Client: How does a nanobody grip a row of strands where greasy side chains lie among polar and charged ones? The target is a DDE-type integrase/transposase/recombinase from Fructobacillus fructosus.

Target: MTKKYRKPVTEVLYAQGPNLIKQLDDQSGVWSADVTYIRVPSGQYMYFGTVYDPENRKVLAHKLSPIRDGRFVSDILVEALKRHQKPAYLHTDMGSEYTSSVFENLLATNHIRHSYS

Starting nanobody: EVQLQASGGGLVQAGGSLRLSCAASGRTLRNSIMAWFRQAPGKEREFVTAILWDGSETSYTDSVKGRFTISRDNAKNTVYLEMNSLKPEDTAVYYCATFGLRFSSSGKVSPASFYWGQGTQVTVSS

Backbone model:
């Protein structure tokens, strides 16, 4: 098995949907957002959403909800922005919650670039 | 292994207050969340509030914001839920739960090592 390396920050930043990566060096700060789930003993799922700062290894905001949509992930980002200096980039997957108009508009309003994996 | 014991429930009149406790024993997971859920008769268990074990972030479901406060006491390995301005619709069995967080190099934050405690009954009379 070959030795694994930590992924360089520049490789993460190249995962943007729009082709705007050439300007990465002028800005600092990358946050990640992700949604996973937990199984509640009653058999239902609860979605667990986070905004995470991998450089400082800090969870900046989180939420649990039975609903996984653009509002859910936007509310988490709003909470992170209330308490922390905004990043240059927010990294997500291409899930419908992160490509929703409410989430994309939130990023645009705050001048945060969307980086996709 | 982690064991969770929730306590502090009881009968209270509407507008009243209660404090719930959730004591954890066994290994404490680094980078974990302690959460409260509740379940009314005939309803699904719902999320109420959560706190990261380092205390840096808390979250609340909308119906309890401003009325409930989660806090922790690391020396006692215990999390508290202060419930104020209680309403009859807050009547439920309250459960505490904890899960660890696993962090990937790609920035994903995943739950792991789930533990659920026994519940404590809260009854709010009108």
């Amino acid at each position: 098995m070959t030795k694994k390396y930590r992924k360089p920050v520049t490789e993460v930043l190249y995962a943007q949907g729009p082709n705007l990566i050439k300007q990465l060096d002028d800005q600092s700060g990358v946050w990640s957002a992700d949604v996973t789930y937990i199984r509640v003993p009653s058999g239902q799922y609860m979605y667990f959403g986070t905004v995470y700062d991998p450089e400082n290894r800090k969870v900046l905001a989180h939420k649990l909800s039975p609903i996984r949509d653009g509002r859910f992930v936007s509310d988490i980002l709003v909470e992170a922005l209330k308490r922390h200096q905004k990043p240059a980039y927010l990294h997500t997957d291409m899930g419908s919650e992160y490509t929703s108009s409410v989430f994309e508009n939130l990023l645009a309003t705050n001048h945060i670039r969307h980086s996709y994996s | 292994e982690v064991q969770l014991q929730a306590s502090g429930g009881g009968l209270v009149q509407a507008g009243g207050s209660l404090r719930l406790s959730c004591a954890a024993s066994g290994r404490t997971l680094r980078n974990s969340i302690m959460a409260w859920f509740r379940q009314a008769p005939g309803k699904e268990r719902e999320f109420v509030t959560a706190i990261l074990w380092d205390g840096s972030e808390t979250s609340y479901t909308d119906s309890v914001k401003g009325r409930f406060t989660i806090s922790r006491d690391n020396a006692k390995n215990t999390v508290y839920l202060e419930m104020n301005s209680l309403k009859p619709e807050d009547t439920a069995v309250y459960y505490c739960a904890t899960f660890g967080l696993r962090f990937s190099s790609s920035g994903k934050v995943s739950p792991a090592s789930f533990y659920w405690g026994q519940g404590t009954q809260v009854t709010v009379s009108s």

Consultant: It must cover nonpolar surface while giving buried polar groups partners. Every structure and outcome here is computed, with nothing measured in a lab. Numbering is sequential along each chain, and the parent is the best design so far.

Client: What do E57D in CDR2 and G100R in CDR3 do?

Consultant: Predicted affinity rises, and both carry forward. The shorter Asp57 keeps the salt bridge to target Arg83 and trades a hydrogen bond with target His84 for bonds to His62's side chain and backbone. That may explain the gain, though Arg100, without steady contact, could contribute.

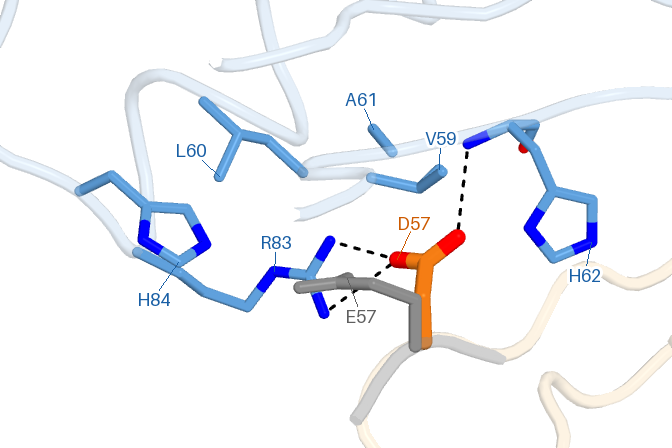
E57D, old side chain gray and new orange, with target residues including His62, Arg83 and His84 in blue. Each close-up shows one of several predicted models, with close polar atoms joined by dashes; a bond that most other predictions lack is treated as absent in the text.

Client: And A112V with S113E, in CDR3?

Consultant: They are predicted to stabilize the complex and join the parent. Neither position steadily touches the target before or after, so contacts don't explain it.

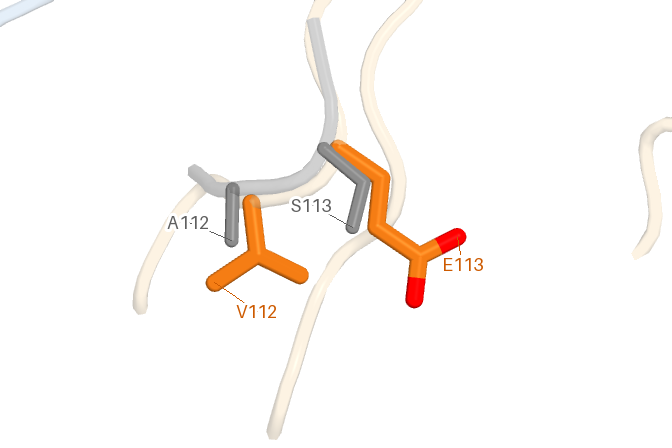
A112V and S113E, with no target residue close enough to draw.

Client: I33V in CDR1 with G107E in CDR3?

Consultant: Predicted affinity is about unchanged, so the parent stays. Val33 loses target His62 and only grazes Phe48, while Glu107 exchanges a backbone hydrogen bond to target Ser32 for contact with His91.

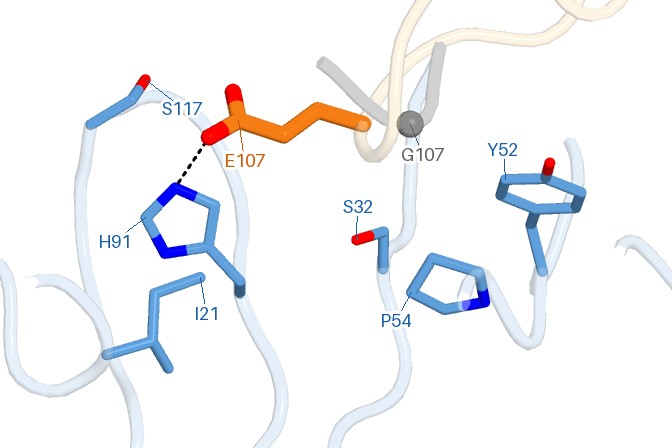
G107E with target Ser32 and His91.

Client: What about I33Y with V109Y in CDR3?

Consultant: Predicted affinity falls. Tyr33 leaves target Phe48 and His62 for Leu64, and Tyr109 leaves target Tyr52 for Phe48. The nanobody docks differently, perhaps to accommodate the rings.

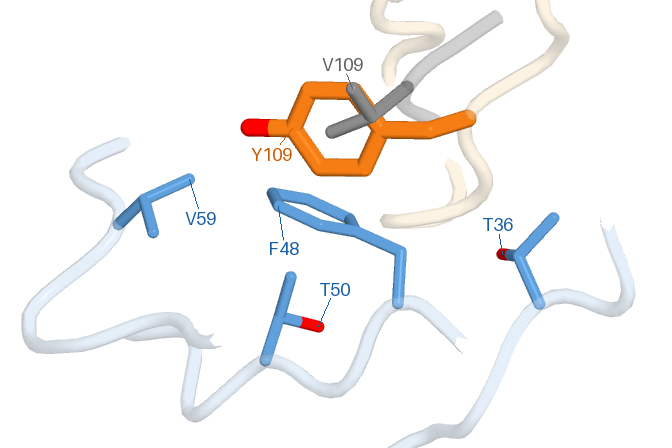
V109Y with target Phe48 and Thr50, the parent overlaid on the new pose.

Client: L52T in CDR2 and L101I in CDR3?

Consultant: They are predicted to destabilize the complex greatly. Thr52 still meets target Val59 and Ile101 target Phe48, but the binder shifts and its Arg45 loses target Val40 and Gln44. Branching near the backbone may fit poorly.

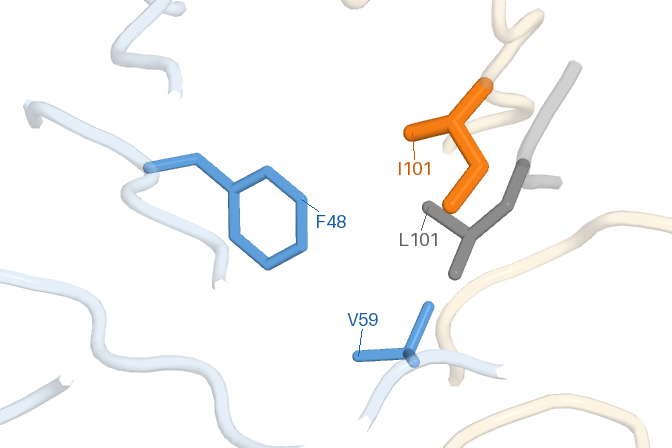
L101I with target Phe48 and Val59.

Client: D57P with L101F?

Consultant: Predicted affinity falls sharply. Proline gives up aspartate's bonds to target His62 and Arg83, a plausible cost. Phe101 keeps target Phe48 and adds Thr36 in a shifted pose.

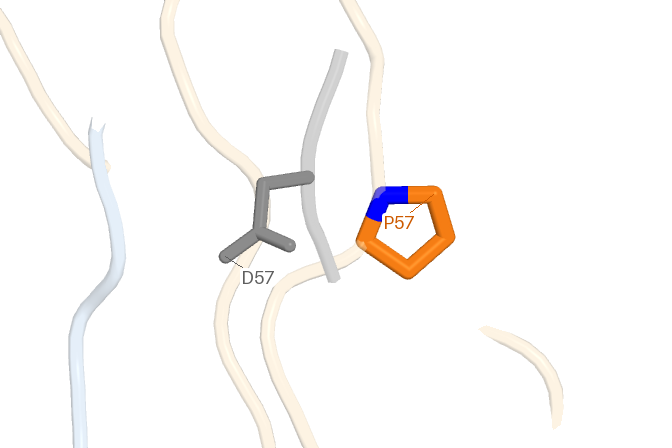
D57P, the parent overlaid on the new pose, with no target residue close enough to draw.

Client: How about S59I in CDR2 and F103G in CDR3?

Consultant: A large destabilization is predicted. Ile59 cannot make serine's hydrogen bond to target His62, and Gly103 lacks the ring that covered target Tyr52 and Val59. The nanobody adopts another pose.

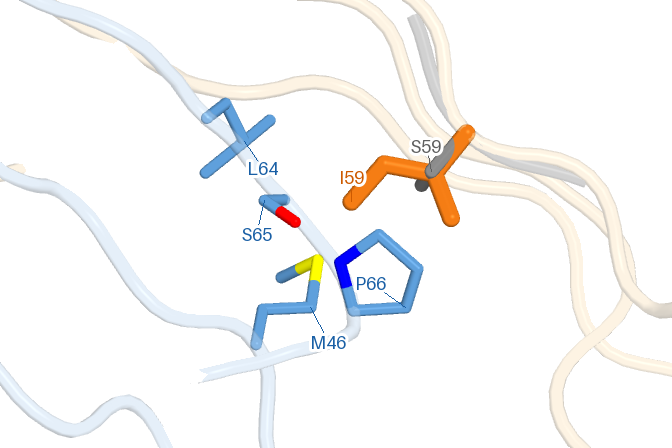
S59I with target Met46, Leu64 and Pro66, the parent overlaid on the new pose.

Client: S59Q with V109H?

Consultant: This variant's predicted affinity falls. His109 gains hydrogen bonds to target Asp34 and Thr50 but leaves Tyr52, while Gln59 leaves target His62 for Leu64's backbone. The new bonds apparently don't repay the losses.

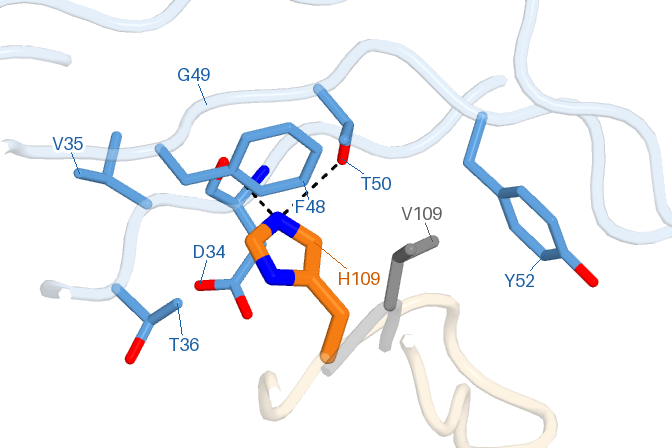
V109H with target Asp34, Thr50 and Tyr52.

Client: S56D in CDR2 and K108I in CDR3?

Consultant: Predicted affinity drops steeply. Ile108 forfeits lysine's salt bridge to target Asp34, and Asp56 loses a glancing contact with target Lys58. The binder also shifts and sheds nonpolar contacts, so charge may be only part of it.

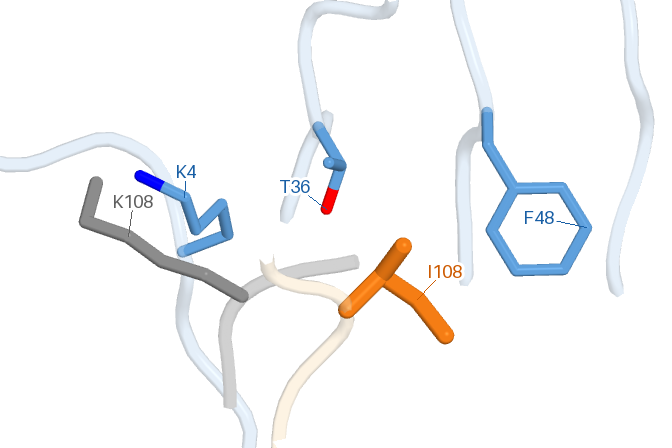
K108I with target Lys4, Thr36 and Phe48, the parent overlaid on the new pose.

Client: F103M together with V109A?

Consultant: The pair is predicted to destabilize the complex severely. Both positions lose target Tyr52, and the docking changes. Flexible methionine and small alanine probably cover that patch less well.

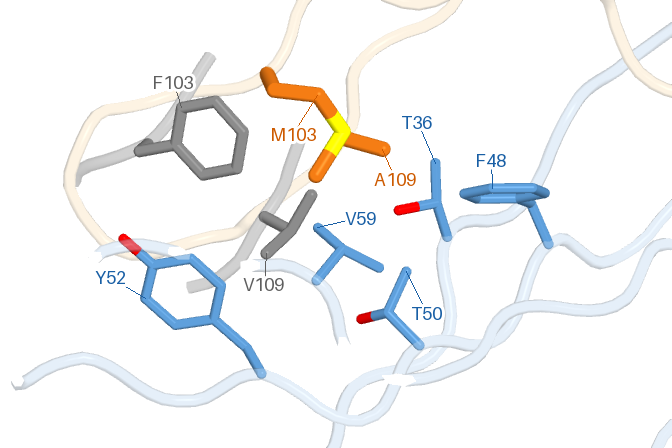
F103M and V109A with target Thr36, Phe48, Tyr52 and Val59.

Client: S59D with F99R in CDR3?

Consultant: Predicted affinity falls a long way. In the parent, Ser59 bonds to target His62 and Phe99 lies against target Ile38 and Phe48. Charges may be unwelcome there, but the variant cannot be placed reliably enough to read its contacts.

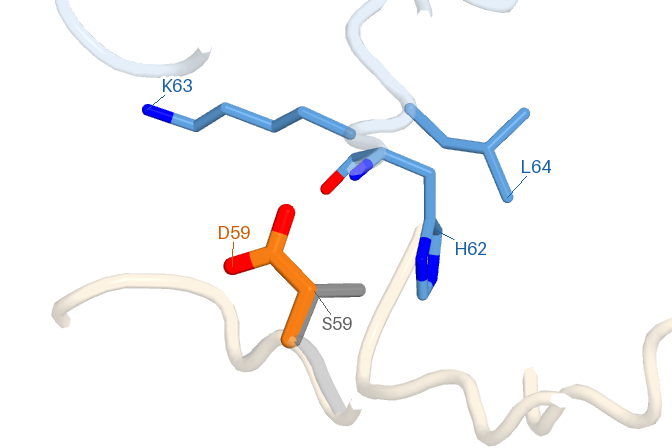
S59D laid onto the parent's pose, with target His62, Lys63 and Leu64.

Client: What of S56E and D57E?

Consultant: They are predicted to destabilize the complex. Glu56 has no lasting contact, and Glu57 still bonds to target His62 but loses its backbone and Arg83 as the binder shifts. Aspartate's shorter reach seems to suit this spot.

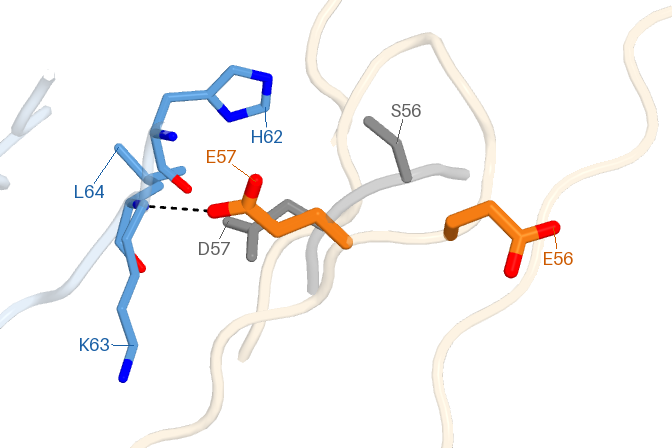
S56E and D57E with target His62 and Leu64, the parent overlaid on the new pose.

Client: I33V with D57S?

Consultant: Predicted affinity falls. Val33 has no steady contact, and Ser57 keeps a hydrogen bond to target His62 but loses its backbone and the Arg83 salt bridge. Since I33V is tolerated alongside G107E, D57S is the likelier cause.

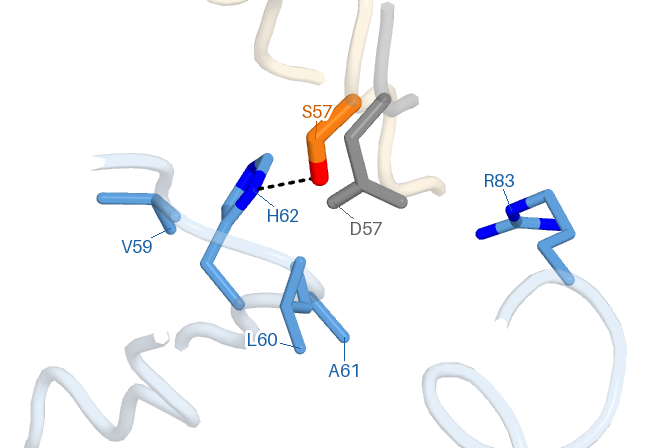
D57S with target His62 and Arg83.

Client: L52F and F103L?

Consultant: Strong destabilization is predicted. Phe52 adds target His62, while Leu103 keeps target Tyr52 but loses Val59. The binder moves and its Asp57 loses the backbone bond to target His62, possibly through crowding by the new ring.

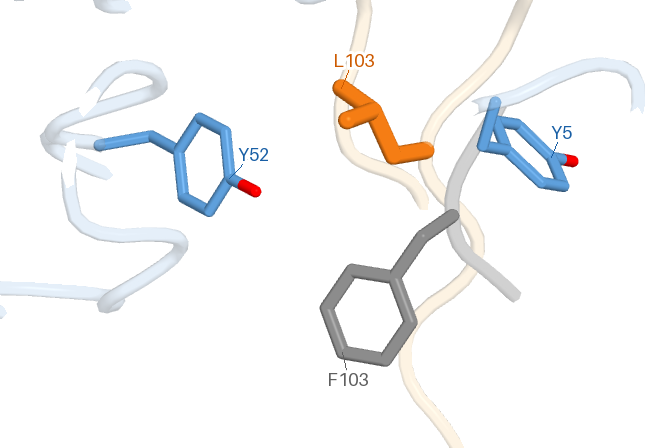
F103L with target Tyr5 and Tyr52, the parent overlaid on the new pose.

Client: L52M and L101T?

Consultant: Predicted affinity falls sharply. Met52 keeps target Val59 and adds His62, and Thr101 still touches target Phe48, so contacts explain little. Small, polar threonine may cover that ring poorly.

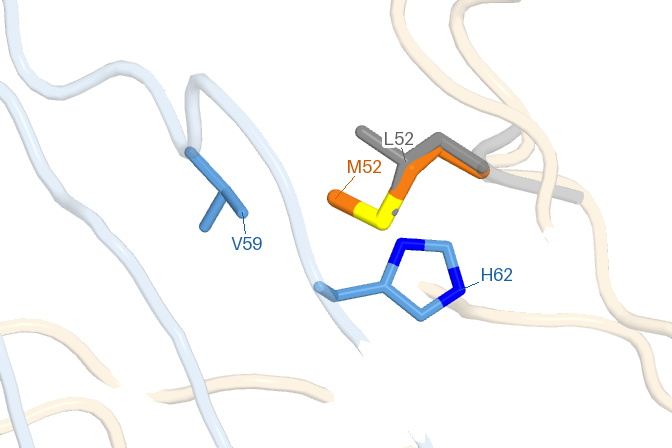
L52M with target Val59 and His62.

Client: I33S with F114M in CDR3?

Consultant: Predicted affinity rises, and both mutations enter the parent. Ser33 gives up target Phe48 and His62, while Met114 keeps target Ile38. Binder Leu52 now reaches target His62, and binder Ser56 hydrogen-bonds to target Val59's backbone. A smaller residue 33 may let CDR2 settle closer, but neither mutation is tested alone.

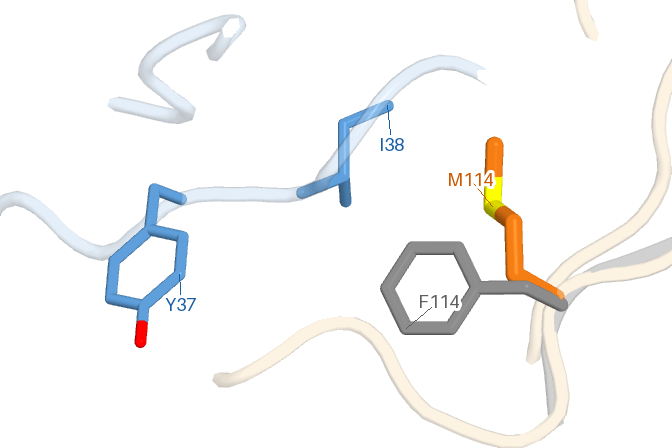
F114M with target Tyr37 and Ile38.

Client: A50V and S59R, in CDR2?

Consultant: They are predicted to destabilize the complex greatly. Val50 rests against target His62, which alanine only brushed. Arg59 gains a salt bridge to target Glu79 but loses the His62 hydrogen bond and approaches target Arg83, whose like charge probably repels it.

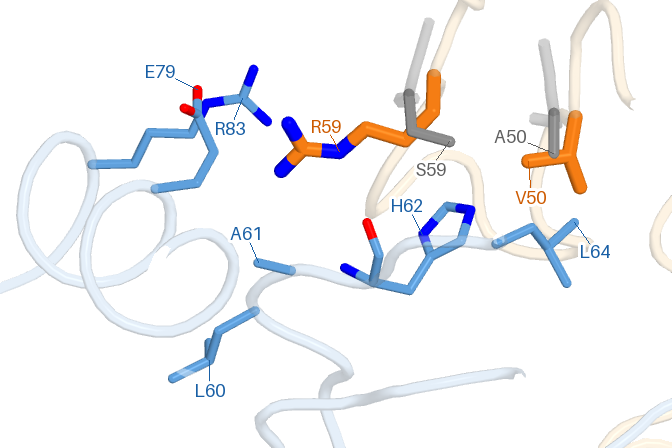
A50V and S59R with target His62, Glu79 and Arg83.

Client: Which design comes out best, and what does this target want?

Consultant: The one carrying I33S, E57D, G100R, A112V, S113E and F114M, with predicted affinity far above the start.

Final nanobody: EVQLQASGGGLVQAGGSLRLSCAASGRTLRNSSMAWFRQAPGKEREFVTAILWDGSDTSYTDSVKGRFTISRDNAKNTVYLEMNSLKPEDTAVYYCATFRLRFSSSGKVSPVEMYWGQGTQVTVSS

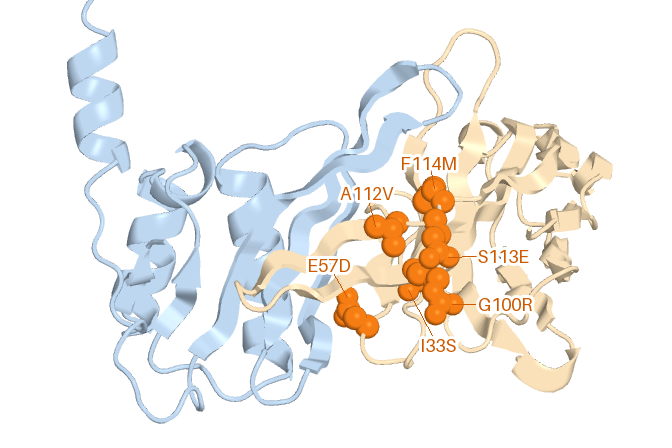
The final complex, target pale blue and binder pale orange, with mutated side chains as orange spheres.

The predictions favor nonpolar cover for the strands: binder Phe99 and Leu101 on target Phe48, binder Phe103 and Val109 on target Tyr52, and binder Leu52 on target Val59. Binder Pro111 and Met114 cover target Ile38, while the unvaried framework residues Phe37, Phe47 and Trp116 extend the cover over target Met46, Leu64 and Val40.

Beside that, they favor well-matched polar partners: a short acid at binder 57 for target His62 and Arg83, a small hydroxyl side chain at binder 59 for target His62, and lysine at binder 108 for target Asp34. Binder position 33 can be small.

They disfavor enlarging binder Ser59, removing those salt bridges, or reshaping the binder's nonpolar side chains at 52, 101, 103 and 109, even conservatively. Because the mutations come in pairs, each single-position preference remains an inference.